Researcher: A lone tryptophan sits on a strand of our target, the cold shock-like protein CspA, and we have a 75-residue minibinder to pair with it.

The target sequence is MTTGVVKWFNLQKGYGFIQRSDKPNNDVFVHISALQEAGIHILNEGDKVSFDLSESKGKISATNLKLLNN

The starting binder is SSLDANAVLLEVLAELKRRGVSPSVIREIRRKLEEEIRNNVFRGWTREEVLDIFRAMSEDFLRKRAAAAAAKKNQ

In silico complex, binder last:
């Protein structure tokens, strides 16, 4: 489990990036399917999230996404 | 065999220029895309996928800039 802050999310394209708290120079890709599985409608810049890292087709992405209340 | 993310960046900037985006706005977008290149590992990504990402980032920047300008005008 890793935490981070949403850098941006483009709803029309269906993806965005999260800045990792543990590795801030290694942004993590997030696809809209991860939002849908978590019941999240949208991510906004600055939202705090927790997630797992997953690899598919050589790409690392965020899964098991959760919004944090802080 | 390695992706050249800087070549993709220049292609996107050229697209913005052809669309009539001002030089100052293009400089801001370039700065953000260069930061993403520094802060992201594109291992396993194709050129086309990175191109689409940079286009999405540019569109998002332009949308937010337009919204901020509208809000400032009303304040």
């Amino acid at each position: 489990m890793t935490t981070g802050v949403v850098k941006w999310f483009n709803l029309q394209k269906g993806y965005g990036f999260i800045q990792r708290s543990d590795k801030p120079n290694n942004d993590v890709f997030v696809h809209i399917s991860a939002l849908q599985e978590a019941g999240i409608h949208i991510l906004n810049e600055g939202d705090k999230v927790s997630f797992d890292l997953s690899e598919s087709k050589g790409k690392i992405s965020a899964t098991n996404l959760k919004l944090l209340n802080n | 065999s390695s992706l050249d993310a800087n070549a993709v960046l220049l292609e996107v900037l050229a697209e913005l220029k052809r669309r009539g985006v001002s030089p100052s706005v293009i400089r801001e977008i370039r700065r953000k895309l260069e930061e993403e290149i520094r802060n992201n590992v594109f291992r396993g990504w194709t050129r086309e996928e990175v191109l689409d990402i940079f286009r999405a980032m540019s569109e998002d920047f332009l949308r937010k800039r337009a919204a901020a300008a509208a809000a400032k005008k009303n304040q």

How should I read the outcomes?

Modeller: However reasonable they sound, the structures and binding effects are all computed, not measured.

Researcher: Then what does the binder substitution p.Glu49Lys do?

Modeller: Glu49 is in helix 3, with no assignable contacts because the starting binder cannot be placed reliably. The mutant comes out behind in the prediction. Its placement is uncertain too, so contacts offer no explanation.

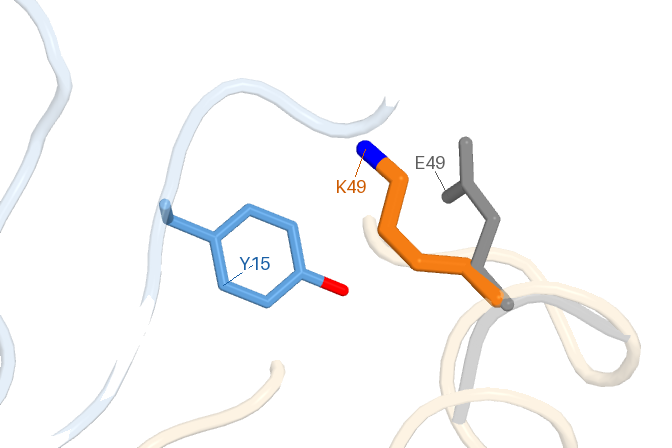
p.Glu49Lys near target Tyr15, with the old binder laid onto the new pose, the old side chain gray, the new one orange and target residues blue. Each close-up shows one of several predicted models, with close polar atoms joined by dashes; the description keeps to bonds found in a majority of the models.

Researcher: And p.Asn39Ser, in helix 2?

Modeller: Asn39 likewise has no reliable contacts. The predicted effect is positive, and this becomes the parent sequence, on which the following mutants build. Ser39 forms a backbone-to-backbone hydrogen bond with target Asp27. A smaller side chain may let the two backbones approach.

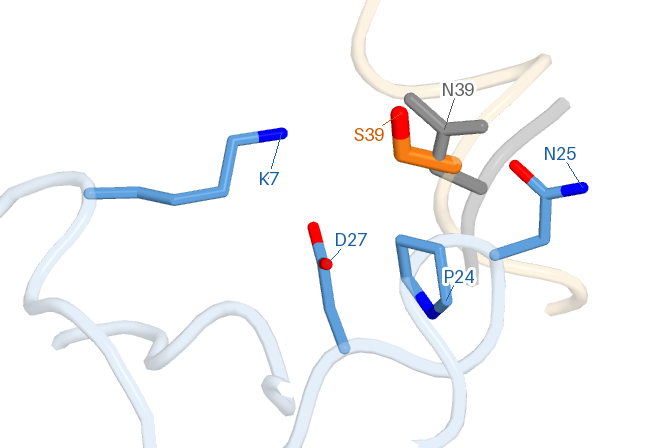
p.Asn39Ser with target Lys7, Pro24, Asn25 and Asp27.

Researcher: What about p.Glu36Asp/p.Asp52Glu?

Modeller: Glu36, in helix 2, forms a salt bridge with target Lys7 but lies near the target's similarly charged Asp27. In helix 3, the Asp52 backbone hydrogen-bonds to target Tyr15. The pair is predicted to diminish binding and leaves the placement uncertain. Both charges are preserved, so side-chain length may matter, but neither substitution can be singled out.

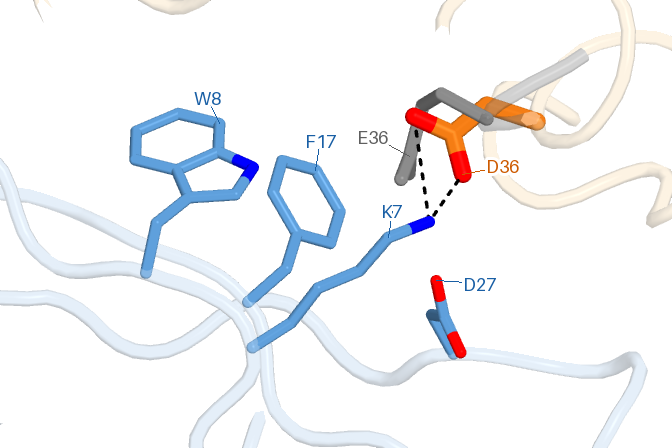
p.Glu36Asp with target Lys7, Trp8, Phe17 and Asp27.

Researcher: How does p.Ser39Asp/p.Met57Leu fare?

Modeller: Ser39 has its backbone bond to target Asp27, and Met57, in helix 3, rests against the tryptophan, target Trp8. This is a far poorer predicted binder, with no dependable pose. Charge repulsion at 39 or a worse fit of branched leucine at 57 could contribute.

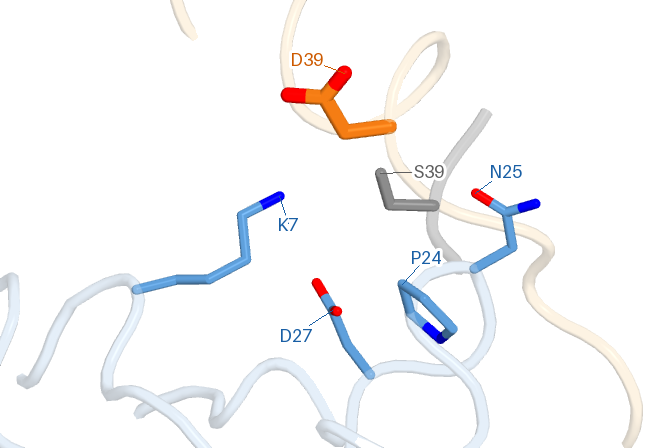
p.Ser39Asp with target Lys7, Pro24, Asn25 and Asp27.

Researcher: What happens with p.Lys64Glu?

Modeller: Lys64, in helix 3, makes a salt bridge with target Glu45. Predicted binding is about the same, so the parent sequence stays. Glu64 puts like charges together, which suggests this pairing matters little.

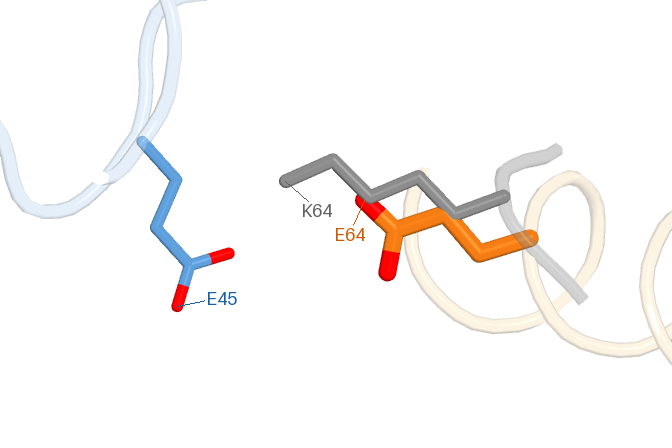
p.Lys64Glu with target Glu45.

Researcher: And p.Glu36Asp/p.Trp45Glu?

Modeller: Glu36 pairs with target Lys7, while Trp45, in a loop, lies against target Phe29 and Lys59. The mutant is expected to reduce affinity greatly, and no clear pose emerges. Trading an aromatic ring for a charge beside phenylalanine probably costs packing, though Asp36 may share the blame.

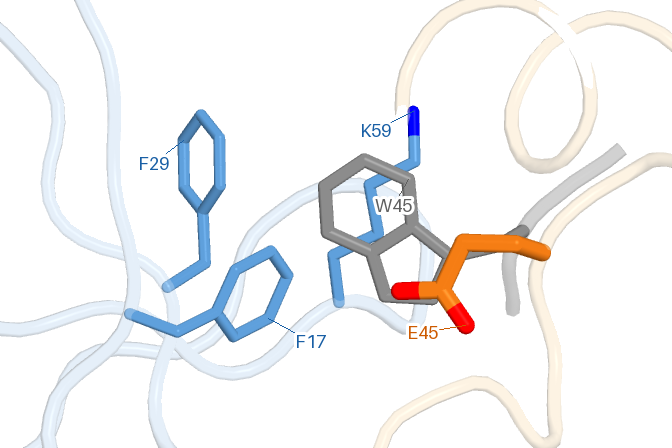
p.Trp45Glu laid onto the earlier design's pose, with target Phe17, Phe29 and Lys59.

Researcher: What does p.Asp52Leu do?

Modeller: Asp52 bonds to target Tyr15 through its backbone. The predicted effect is strongly negative, and the binder has no reliable placement. Leucine could offer the same backbone bond, so that contact does not explain the loss; perhaps the position needs a polar or acidic side chain.

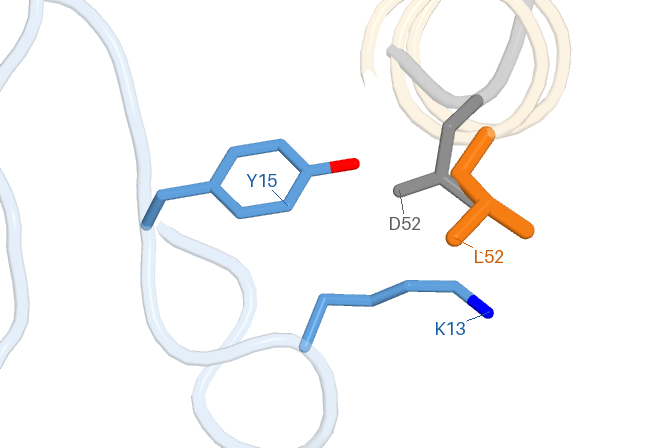
p.Asp52Leu with target Lys13 and Tyr15.

Researcher: How about p.Ala56Thr?

Modeller: Ala56, in helix 3, touches target Lys13. Threonine is predicted to boost binding and joins Ser39 in the parent sequence. It fits against target Trp8 and Asn10 and hydrogen-bonds to target Tyr15. Its methyl and hydroxyl groups seem to suit a patch that is both aromatic and polar.

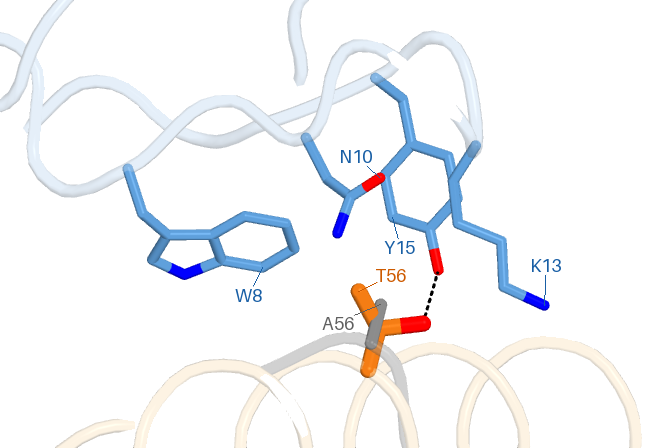
p.Ala56Thr with target Trp8, Asn10, Lys13 and Tyr15.

Researcher: And p.Gly44Asp, in the loop?

Modeller: Gly44 only grazes target Lys57, Gly58 and Lys59. The prediction is essentially level, and glycine stays. Asp44 leans on target Gly58 but forms no salt bridge with either lysine, which may be why the charge adds nothing evident.

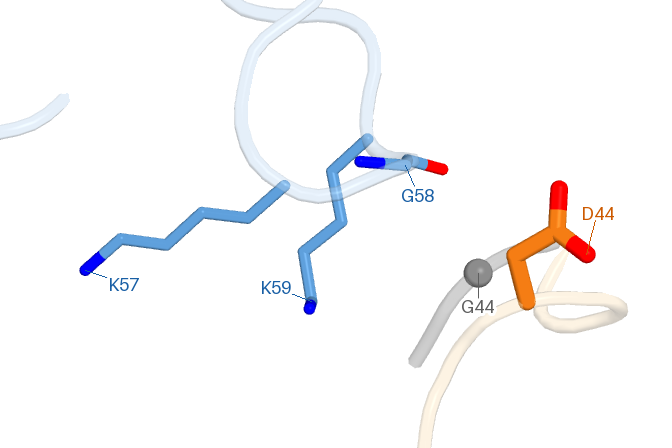
p.Gly44Asp with target Lys57, Gly58 and Lys59.

Researcher: What comes of p.Ser39Leu?

Modeller: In the current parent sequence, the Ser39 backbone bonds to those of target Asn26 and Asp27. Leucine makes a poorer predicted binder. It keeps the Asp27 bond and contacts target Asn25, but loses the Asn26 bond. Its bulk may hinder a close fit to this target loop.

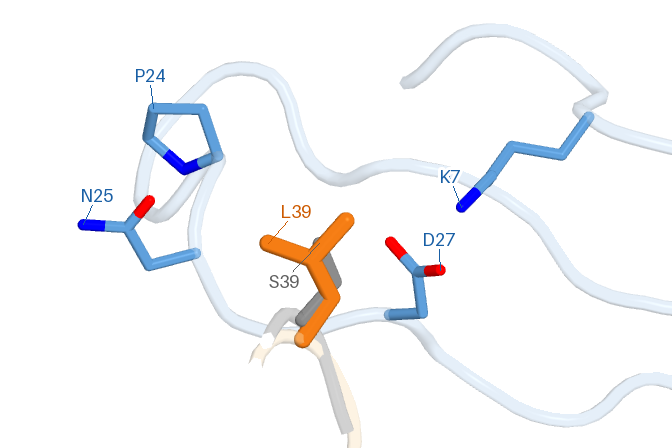
p.Ser39Leu with target Lys7, Pro24, Asn25 and Asp27.

Researcher: And p.Glu36Asn/p.Glu49Asp?

Modeller: Glu36 and Glu49 form salt bridges with target Lys7 and Lys59, respectively. The mutant comes out far behind in the prediction and cannot be placed with confidence. Removing one charge and shortening the other's reach might disrupt both bridges, but the effects cannot be separated.

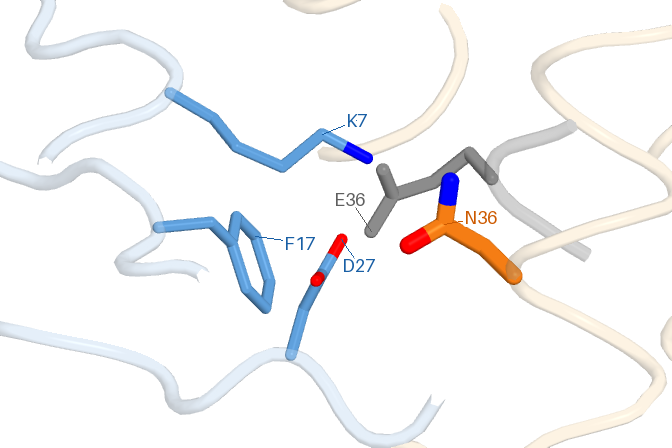
p.Glu36Asn with target Lys7, Phe17 and Asp27.

Researcher: What about p.Glu36Leu/p.Trp45Phe?

Modeller: Glu36 still pairs with target Lys7 close to target Asp27, and Trp45 covers target Phe17, Phe29 and Lys59. Together the substitutions are expected to enhance affinity greatly, and both enter the parent sequence. Leu36 packs against target Phe17 and Asp27, while Phe45 retains target Phe29 and Lys59.

Elsewhere, binder Val41 gains contact with target Phe17, and Ser39 settles against target Asn26 and Asp27 while losing its backbone bond to Asn26. Binder Asn40 leaves target Asp27, and Asp52 loses its hydrogen bond to target Tyr15. Nonpolar packing and relief of charge repulsion plausibly outweigh the lost salt bridge, though neither substitution alone can take the credit.

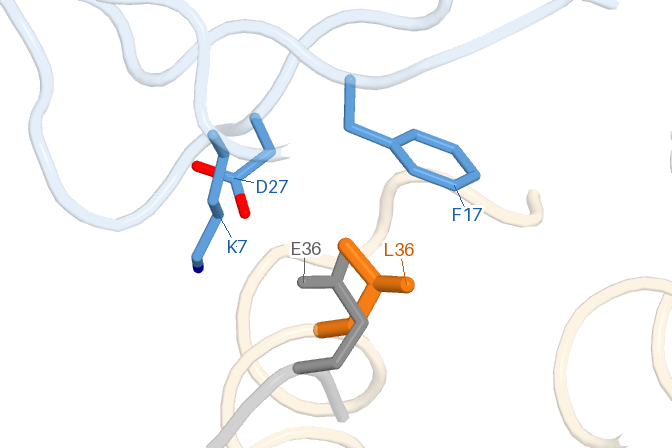
p.Glu36Leu with target Lys7, Phe17 and Asp27.

Researcher: How does p.Lys17Arg fare?

Modeller: Binder Lys17, in helix 1, has no consistent target contact. Predicted binding hardly moves, and lysine stays. Arginine finds no lasting partner either, so the position appears to lie outside the interface.

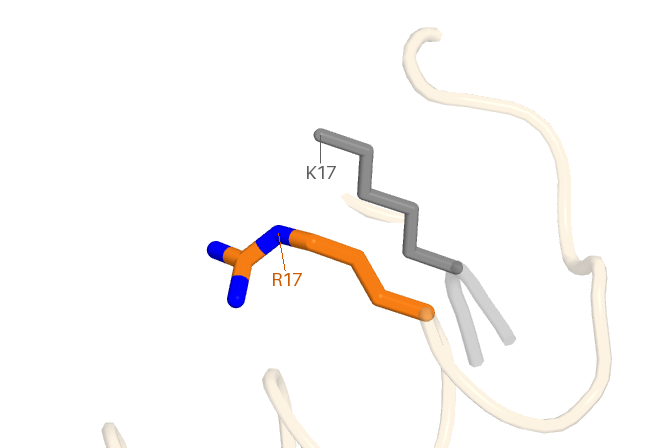
p.Lys17Arg, with no target residue near enough to draw.

Researcher: What does p.Ser39Asp do by itself?

Modeller: Ser39 now nestles against target Asn26 and Asp27. The predicted effect is negative. Asp39 touches target Asn25 and Asn26 and hydrogen-bonds to the backbone of target Asp27, but brings its charge near that aspartate's. Binder Arg43 gains contact with target Ile60, while Val41 loses target Asp27 and Phe29. Repulsion may contribute, although size is the common thread: asparagine, leucine and aspartate are all larger than serine.

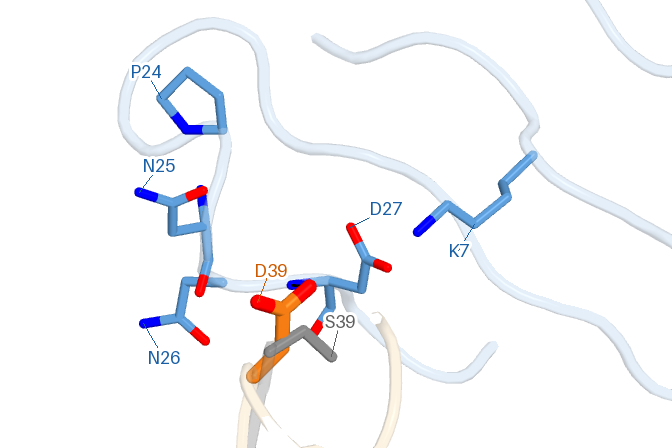
p.Ser39Asp with target Lys7, Pro24, Asn25, Asn26 and Asp27.

Researcher: And p.Lys32Ile/p.Asp52Glu?

Modeller: Lys32, in helix 2, has no persistent target partner, and Asp52 now forms a salt bridge with target Lys13. The mutant comes out about even in the prediction and is not kept. Ile32 stays unengaged, and Glu52 preserves the bridge. Binder Arg43 picks up target Ile60, and Thr56 gains a hydrogen bond to target Tyr15. Either acid seems to serve at 52 in this background.

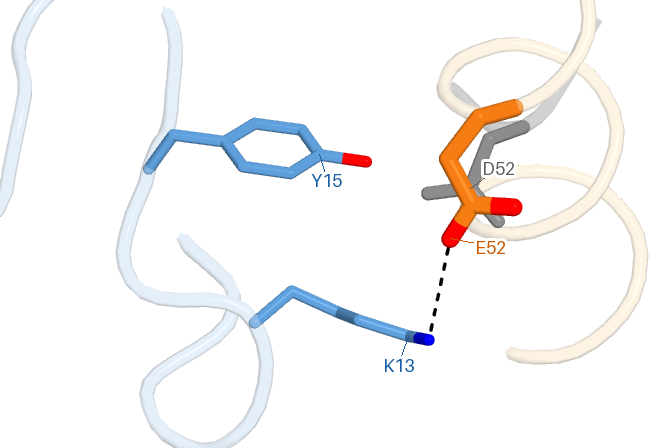
p.Asp52Glu with target Lys13 and Tyr15.

Researcher: What happens with p.Leu33Gln?

Modeller: Leu33, in helix 2, does not regularly touch the target. Expected affinity is much the same, so leucine remains. Glutamine makes no stable contact either, which probably accounts for the tolerance.

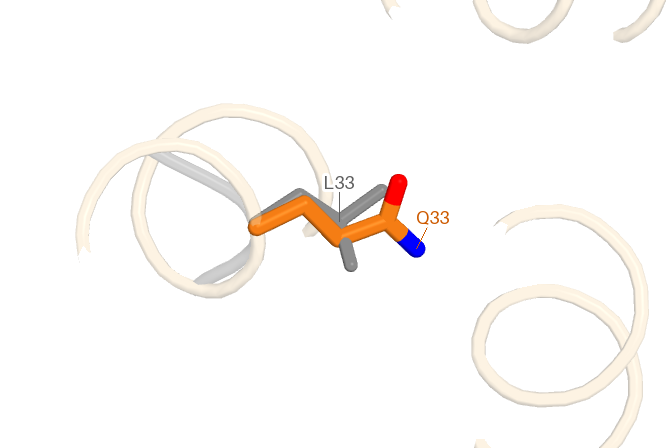
p.Leu33Gln, with no target residue within drawing range.

Researcher: And p.Lys32Ile alone?

Modeller: Lys32 has no sustained contact with the target. The predicted effect is neutral, and the parent sequence stands. Ile32 also lacks a partner, and the result suggests that it was not masking an effect of Glu52 earlier.

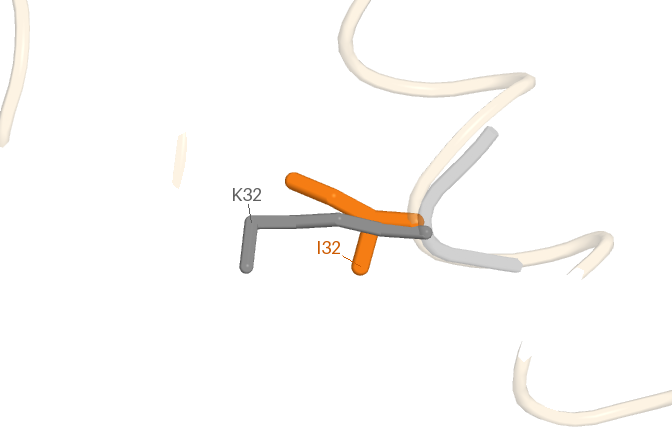
p.Lys32Ile, with no target residue close enough to show.

Researcher: Which design is best overall?

Modeller: The one carrying p.Glu36Leu/p.Asn39Ser/p.Trp45Phe/p.Ala56Thr. It is a far better predicted binder than the start, with a confidently modelled interface.

Its sequence is SSLDANAVLLEVLAELKRRGVSPSVIREIRRKLEELIRSNVFRGFTREEVLDIFRTMSEDFLRKRAAAAAAKKNQ

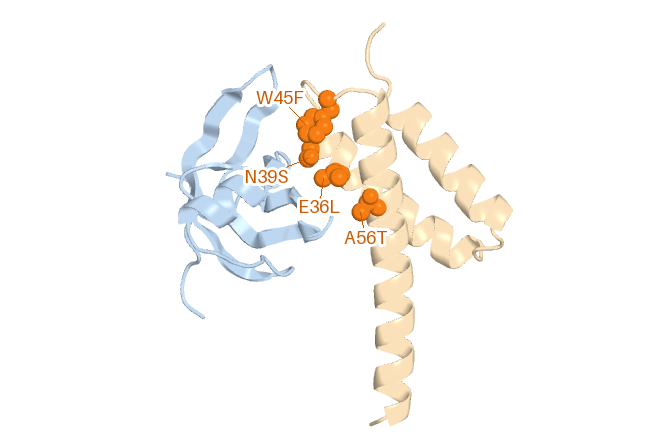
The final complex, with the target pale blue, the binder pale orange and side chains that differ from the start as orange spheres.

Researcher: So what does this target want from a binder?

Modeller: The predictions favor nonpolar cover for its aromatic strands. Binder Leu36, Val41, Phe42, Ile53 and Met57 gather around target Phe17, with Val41 and Phe45 on target Phe29, Ile53 on target Tyr15 and Met57 on target Trp8. They also favor a small serine at 39 against the target loop, and threonine over alanine at 56, beside target Trp8 and Asn10, to which binder Asp60 hydrogen-bonds.

Around that core, binder Glu35, Glu49, Asp52 and Arg43 pair with target Lys7, Lys59, Lys13 and Glu55, respectively, although several of these core and rim positions are never varied. The predictions argue against a bulky or acidic residue at 39, lysine at 49 and leucine in place of the acid at 52. With less certainty, since the evidence comes from paired substitutions, they favor leucine over short polar residues at 36 and an aromatic ring over an acid at 45.